# Minibinder mutations against archaemetzincin

Target, archaemetzincin from Pyrodictiaceae: MYRIGVIYRIGSTDDEIIEQLAKTLSSVFENMEFYIGPTLQPPLEAYDWSRRQYRSELILEMLKRASRPQTLVLGVASVDAYADALNFVFGEAVLGGGVAVVYTRRLDPRFYGGSWNEELFFERLLKESMHELGHAIGLEHCAYPCVMSFSNSIVEVDAKQAAFCTTCVRKLASIGIRINQRYHIKN

Starting minibinder, 89 residues: MVRIRDGNEVDDERDEFLKEVKELGVDPEELREILEGKGDPEEKARKIVKNPKLRKVFKELAKDPDFQETPLYKALRKLIKELLKEENQ

The site consisted largely of target loops. The binder's helices lay against the stretch from Pro42 to Tyr54 and reached Ser12, Ser78, Val79, Asp80 and Arg105, while its N-terminal tail ran past target Leu86, Asn87 and Phe90. All structures and binding changes here were computed from models of the interface, and none was measured. Each trial modified the parent sequence, meaning the best design up to that point.

Trial 1. Val10Ile, Leu31Phe and Glu69Asp produced a large predicted loss, with no reliable binding pose. In the parent, Glu69 in helix 5 had hydrogen-bonded to target Ser12 and Ser78, which the shorter Asp may not have reached. Leu31 had rested on target Trp49 and Val10 had only grazed the surface, so added bulk at either could also have mattered.

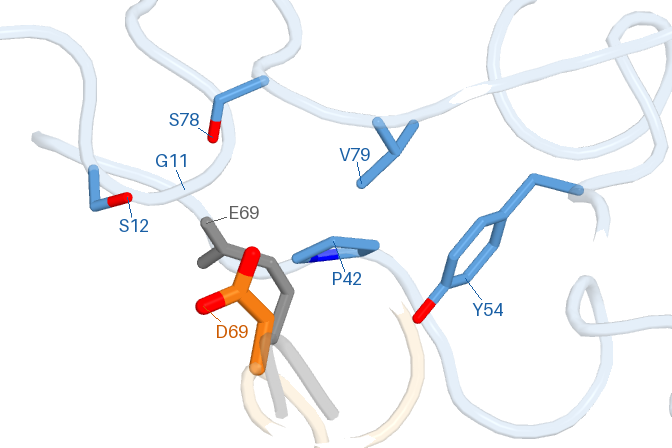
Glu69Asp near target Ser12, Pro42, Ser78 and Val79, with the old side chain gray, the new one orange and target residues blue. Throughout, dashed lines are the polar contacts of just the one model drawn; a bond that most other predictions lack is treated as absent in the text.

Trial 2. Leu18Lys with Asp66Asn gave a predicted gain and became the parent sequence. Asp66 had formed a salt bridge with target Arg105 but sat close to the like-charged Asp80. Neutral Asn gave up both, kept the hydrogen bonds to Tyr54 and the Asp80 backbone, and added one to the Arg52 backbone. Lys18, in helix 1, still lay against target Trp49 and also reached Ser50. Either mutation could have supplied the gain.

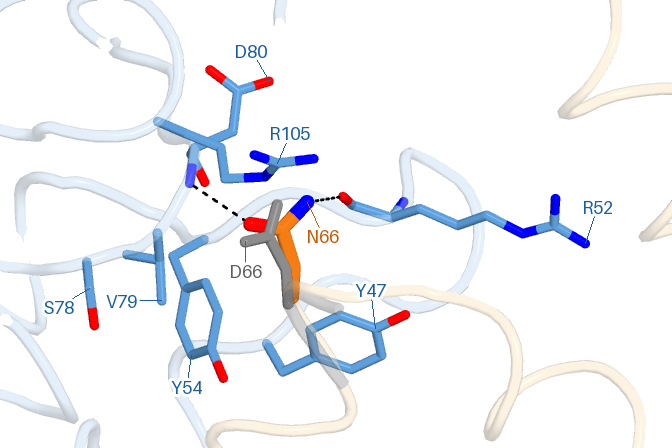
Asp66Asn among target Arg52, Tyr54, Asp80 and Arg105.

Trial 3. A large predicted loss followed Glu36Ser and Asp64Arg, and the binder could not be placed with confidence. Glu36 had paired with target Arg55, while the loop residue Asp64 had hydrogen-bonded to target Tyr47 and lain against Arg52. Removing both acids and adding a positive charge probably suited this arginine-rich surface poorly.

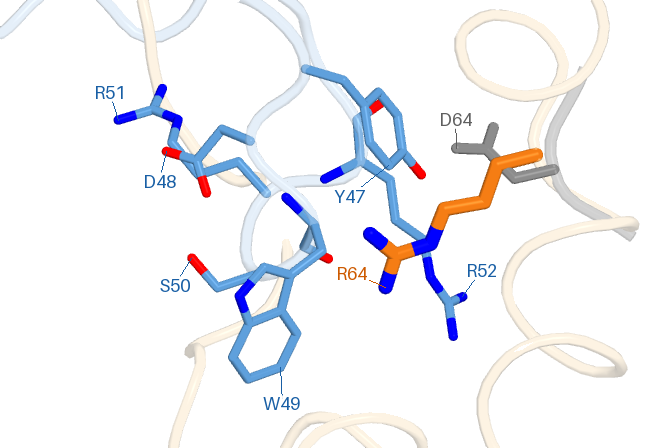
Asp64Arg, laid onto the earlier design's pose, beside target Tyr47, Arg51 and Arg52.

Trial 4. Asn66Asp plus Glu69Asn brought a large predicted loss and an uncertain pose. The first mutation restored the acid that had sat near target Asp80. The starting design had docked with that acid, so suspicion fell more on shortening and neutralizing Glu69, the partner of target Ser12 and Ser78.

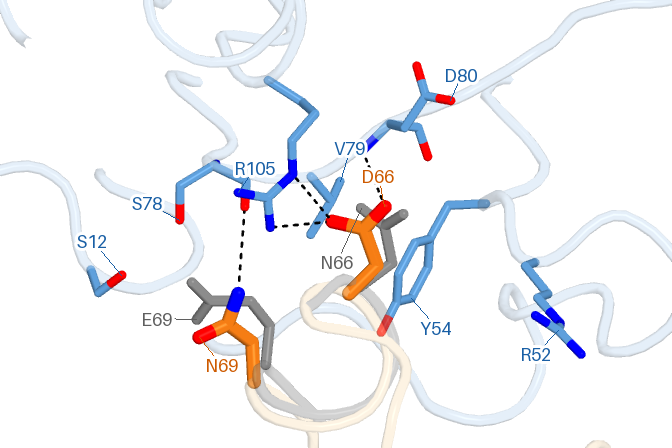
Asn66Asp and Glu69Asn with target Ser12, Tyr54, Ser78 and Asp80.

Trial 5. Leu35Phe, Glu36Ala and Asn66Ile led to a large predicted loss, leaving no dependable pose. Ala could not form the salt bridge to target Arg55, and Ile lacked Asn's amide for hydrogen bonding to the target backbone. The effect of enlarging Leu35, which had contacted target Trp49, could not be separated from these.

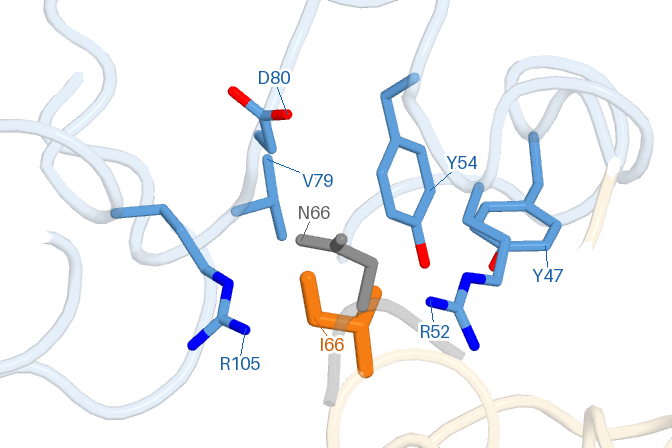
Asn66Ile near target Arg52, Tyr54 and Asp80.

Trial 6. With Met1Ser and Glu69Asn, the predicted loss was large and the docking unresolved. Met1, at the tip of the tail, had leaned on target Lys64. Glu69Asn was shared with trial 4, which strengthened the inference that the two target serines needed Glu's reach or charge.

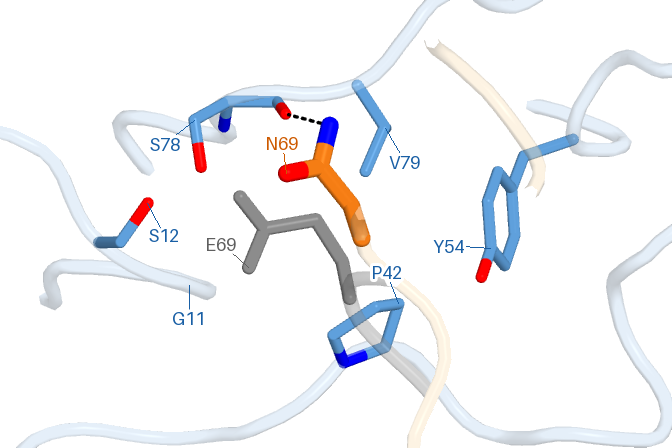
Glu69Asn beside target Ser12, Pro42, Ser78 and Val79.

Trial 7. Arg14Asn and Asn66Gly resulted in a predicted loss. Arg14 had lain along target Ser50 and Arg51 despite the like charge, whereas Asn14 made no lasting contact. Gly66 kept only its backbone hydrogen bond to target Tyr54, and neighboring Pro65 lost touch with target Arg105. New contacts from binder Val10 and Phe17 apparently did not compensate.

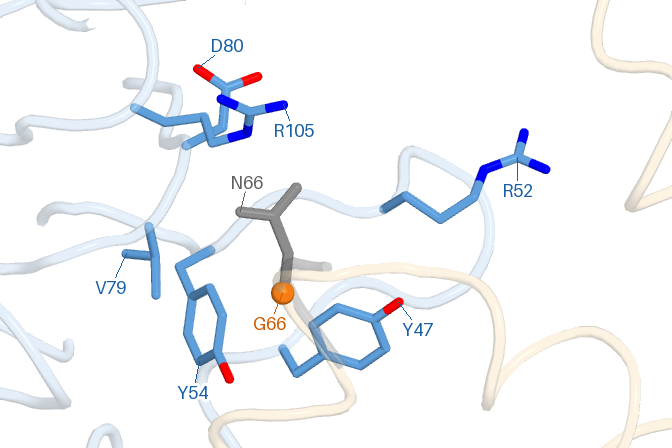
Asn66Gly near target Arg52, Tyr54, Asp80 and Arg105.

Trial 8. The pair Arg3Val and Pro65Arg scored as a predicted loss. In the tail, Val3 traded a salt bridge with target Asp84 for nonpolar contact with Leu86 and Val89. Arg65 still touched target Arg105, as Pro had, but put positive charge near both it and Arg110. Either electrostatic change could have been costly.

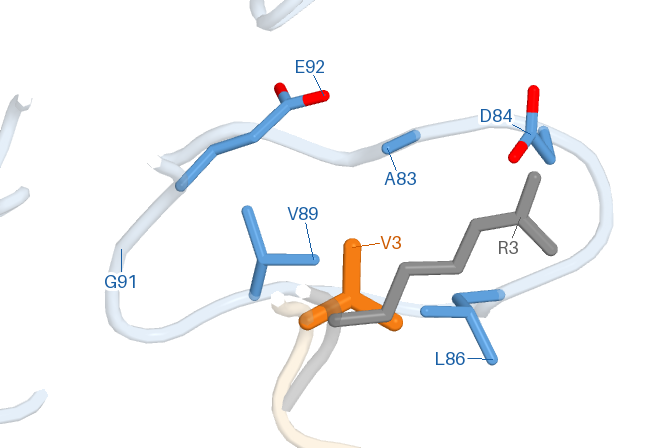
Arg3Val among target Asp84, Leu86, Val89 and Glu92.

Trial 9. Leu35Met and Asp64Leu caused a large predicted loss, and no credible pose emerged. Met offered a similarly sized nonpolar side chain to target Trp49. Leu64, however, could neither hydrogen-bond to target Tyr47 nor complement Arg52, making it the likelier cause, in line with trial 3.

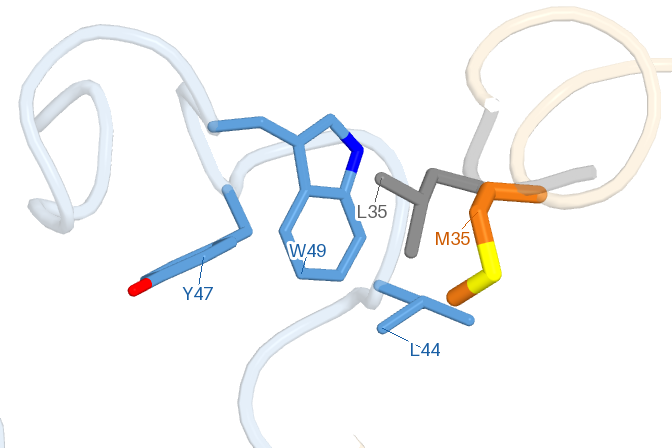
Leu35Met next to target Leu44, Tyr47 and Trp49.

Trial 10. Combining Leu61Phe with Asn66Ser gave a predicted loss. Phe61, in helix 4, settled against target Tyr47 and Trp49, which Leu had only brushed. Ser66 kept the hydrogen bonds to target Tyr54 and the Asp80 backbone but lost the one to the Arg52 backbone, and binder Asp64 also lost contact with Arg52. The weaker hold on that arginine may have outweighed the aromatic packing.

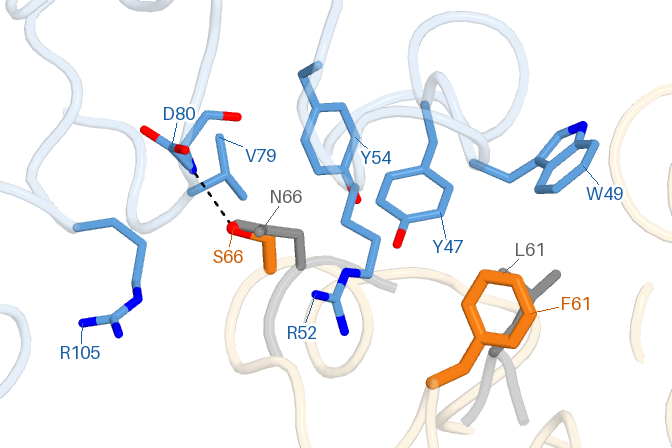
Asn66Ser and Leu61Phe with target Tyr47, Trp49, Arg52, Tyr54 and Asp80.

Trial 11. Arg3His, Phe67Val and Glu69Ser together meant a large predicted loss, with no trustworthy pose. Each shortened an interface side chain: Arg3 had paired with target Asp84, Phe67 had pressed against Tyr47, and Glu69 had bridged Ser12 and Ser78. Their separate costs were unknown.

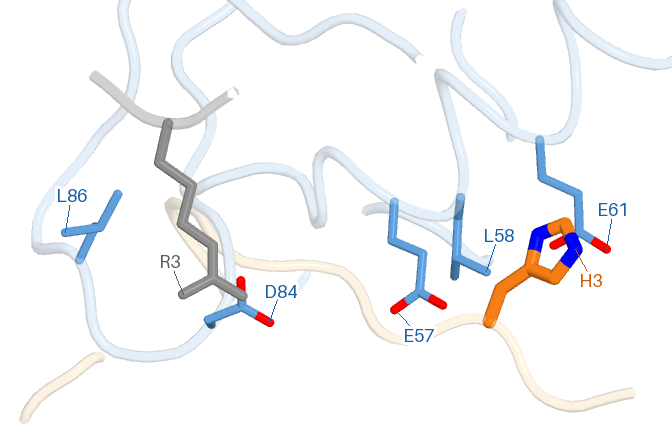
Arg3His, laid onto the earlier design's pose, near target Glu57, Glu61, Asp84 and Leu86.

Trial 12. For Val21Gln, Lys44Asn and Pro71Ala, the model returned a large predicted loss and no clear placement. Val21 had contacted target Trp49, binder Lys44 had touched target Leu44, and Pro71 had skimmed target Gln41 and Pro42. A polar Gln may have disrupted packing around the tryptophan, or losing Pro may have altered the start of helix 6.

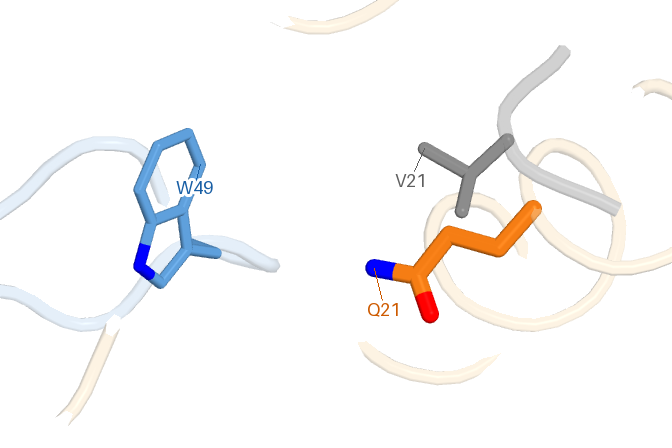
Val21Gln beside target Trp49.

Trial 13. Phe17Met and Leu35Phe yielded a large predicted gain and were carried forward. Leu35, in helix 2, had touched only target Trp49, but the broader Phe ring also reached Leu44 and Tyr47. Flexible Met17 kept its contact with target Trp49 and added Ser50. Fuller packing of this hydrophobic patch was the likely reason, although neither mutation was tested alone. Leu35Phe had also appeared in trial 5, where the accompanying mutations or the retained Phe17 may have explained the loss.

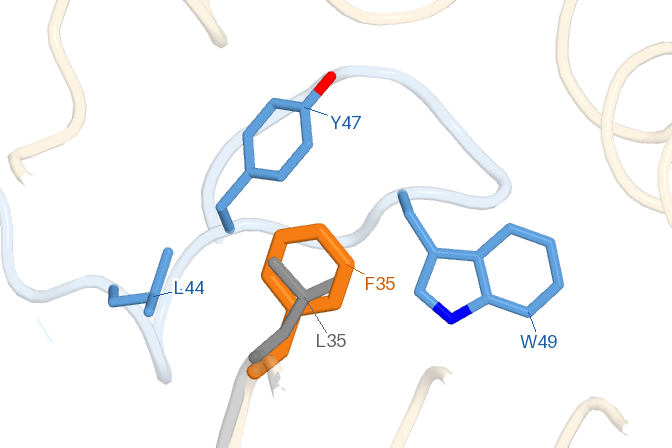
Leu35Phe against target Leu44, Tyr47 and Trp49.

Trial 14. Gly7Asn, Pro28Glu and Lys56Glu made a predicted gain, giving a new parent sequence. Glu28 lay against target Trp49, which Pro had scarcely reached. Asn7 only brushed target Asn87, Phe88 and Asn152, and position 56 had no persistent target contact before or after. The added packing may have helped, but the contacts explained little else.

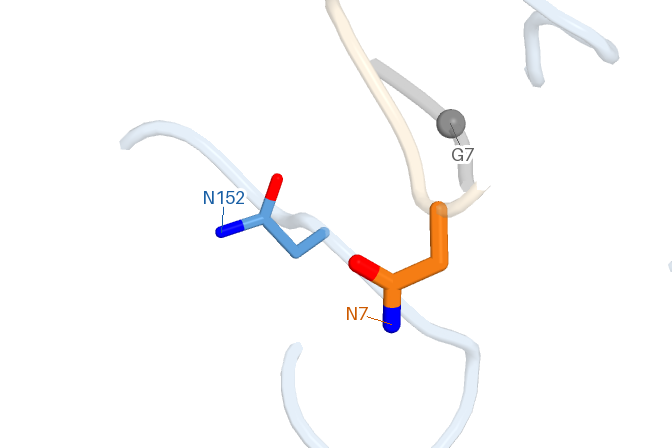
Gly7Asn near target Asn152, with the old binder laid onto the new pose.

Trial 15. Phe35Tyr, Leu72Ile and Lys74Val came out as a large predicted loss. Tyr35 still contacted target Leu44, Tyr47 and Trp49, Ile72 still contacted Leu44, and Val74 lost only a faint touch on Gln41. Elsewhere the tail gained packing, but the salt bridge from Glu36 to target Arg55 and the contact from Leu61 to target Arg52 disappeared. A hydroxyl in the hydrophobic patch, or β-branched residues in helix 6, may have shifted the fit. The contacts did not fully explain the size of the loss.

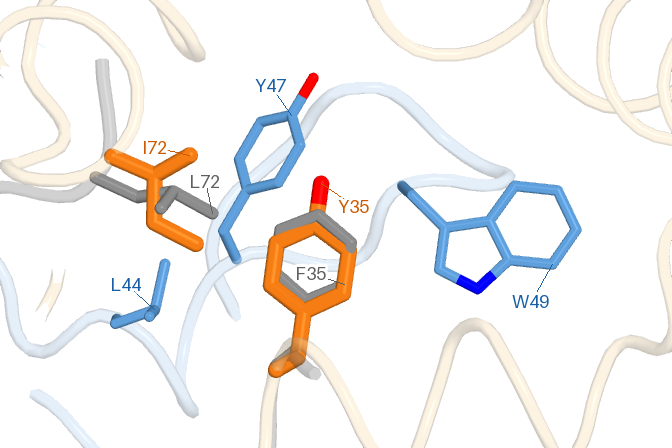
Phe35Tyr and Leu72Ile with target Leu44, Tyr47 and Trp49.

The best design, from trial 14, had this sequence: MVRIRDNNEVDDERDEMKKEVKELGVDEEELREIFEGKGDPEEKARKIVKNPKLREVFKELAKDPNFQETPLYKALRKLIKELLKEENQ

It carried Gly7Asn, Phe17Met, Leu18Lys, Pro28Glu, Leu35Phe, Lys56Glu and Asp66Asn. Its interface was confidently modelled, with a large predicted gain over the start.

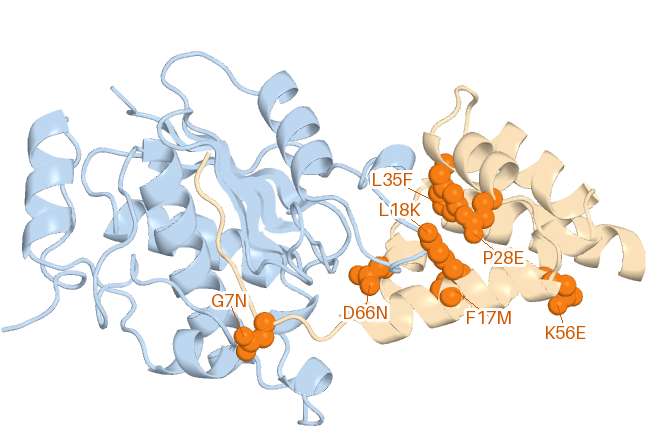
The final complex, with the target pale blue, the binder pale orange and side chains that differ from the start as orange spheres.

The predictions favored close packing around target Leu44, Tyr47 and Trp49. Binder Phe35 spanned all three, supported by nonpolar Met17, Val21, Leu31, Leu61, Phe67 and Leu72 and by the long side chains of Lys18 and Glu28. Around this patch they favored specific polar partners: Glu69 for target Ser12 and Ser78, Asp64 for Tyr47 and Arg52, neutral Asn66 for the Arg52 and Asp80 backbones, Glu36 for Arg55, and Arg3 for Asp84 and Glu92.

Every trial that replaced Glu69, Asp64 or Glu36 gave a large predicted loss. The predictions also argued against replacing Asn66, adding positive charge beside target arginines, and placing Gln21 or Tyr35 against the hydrophobic patch. Because mutations always came in groups, each of these preferences remained an inference.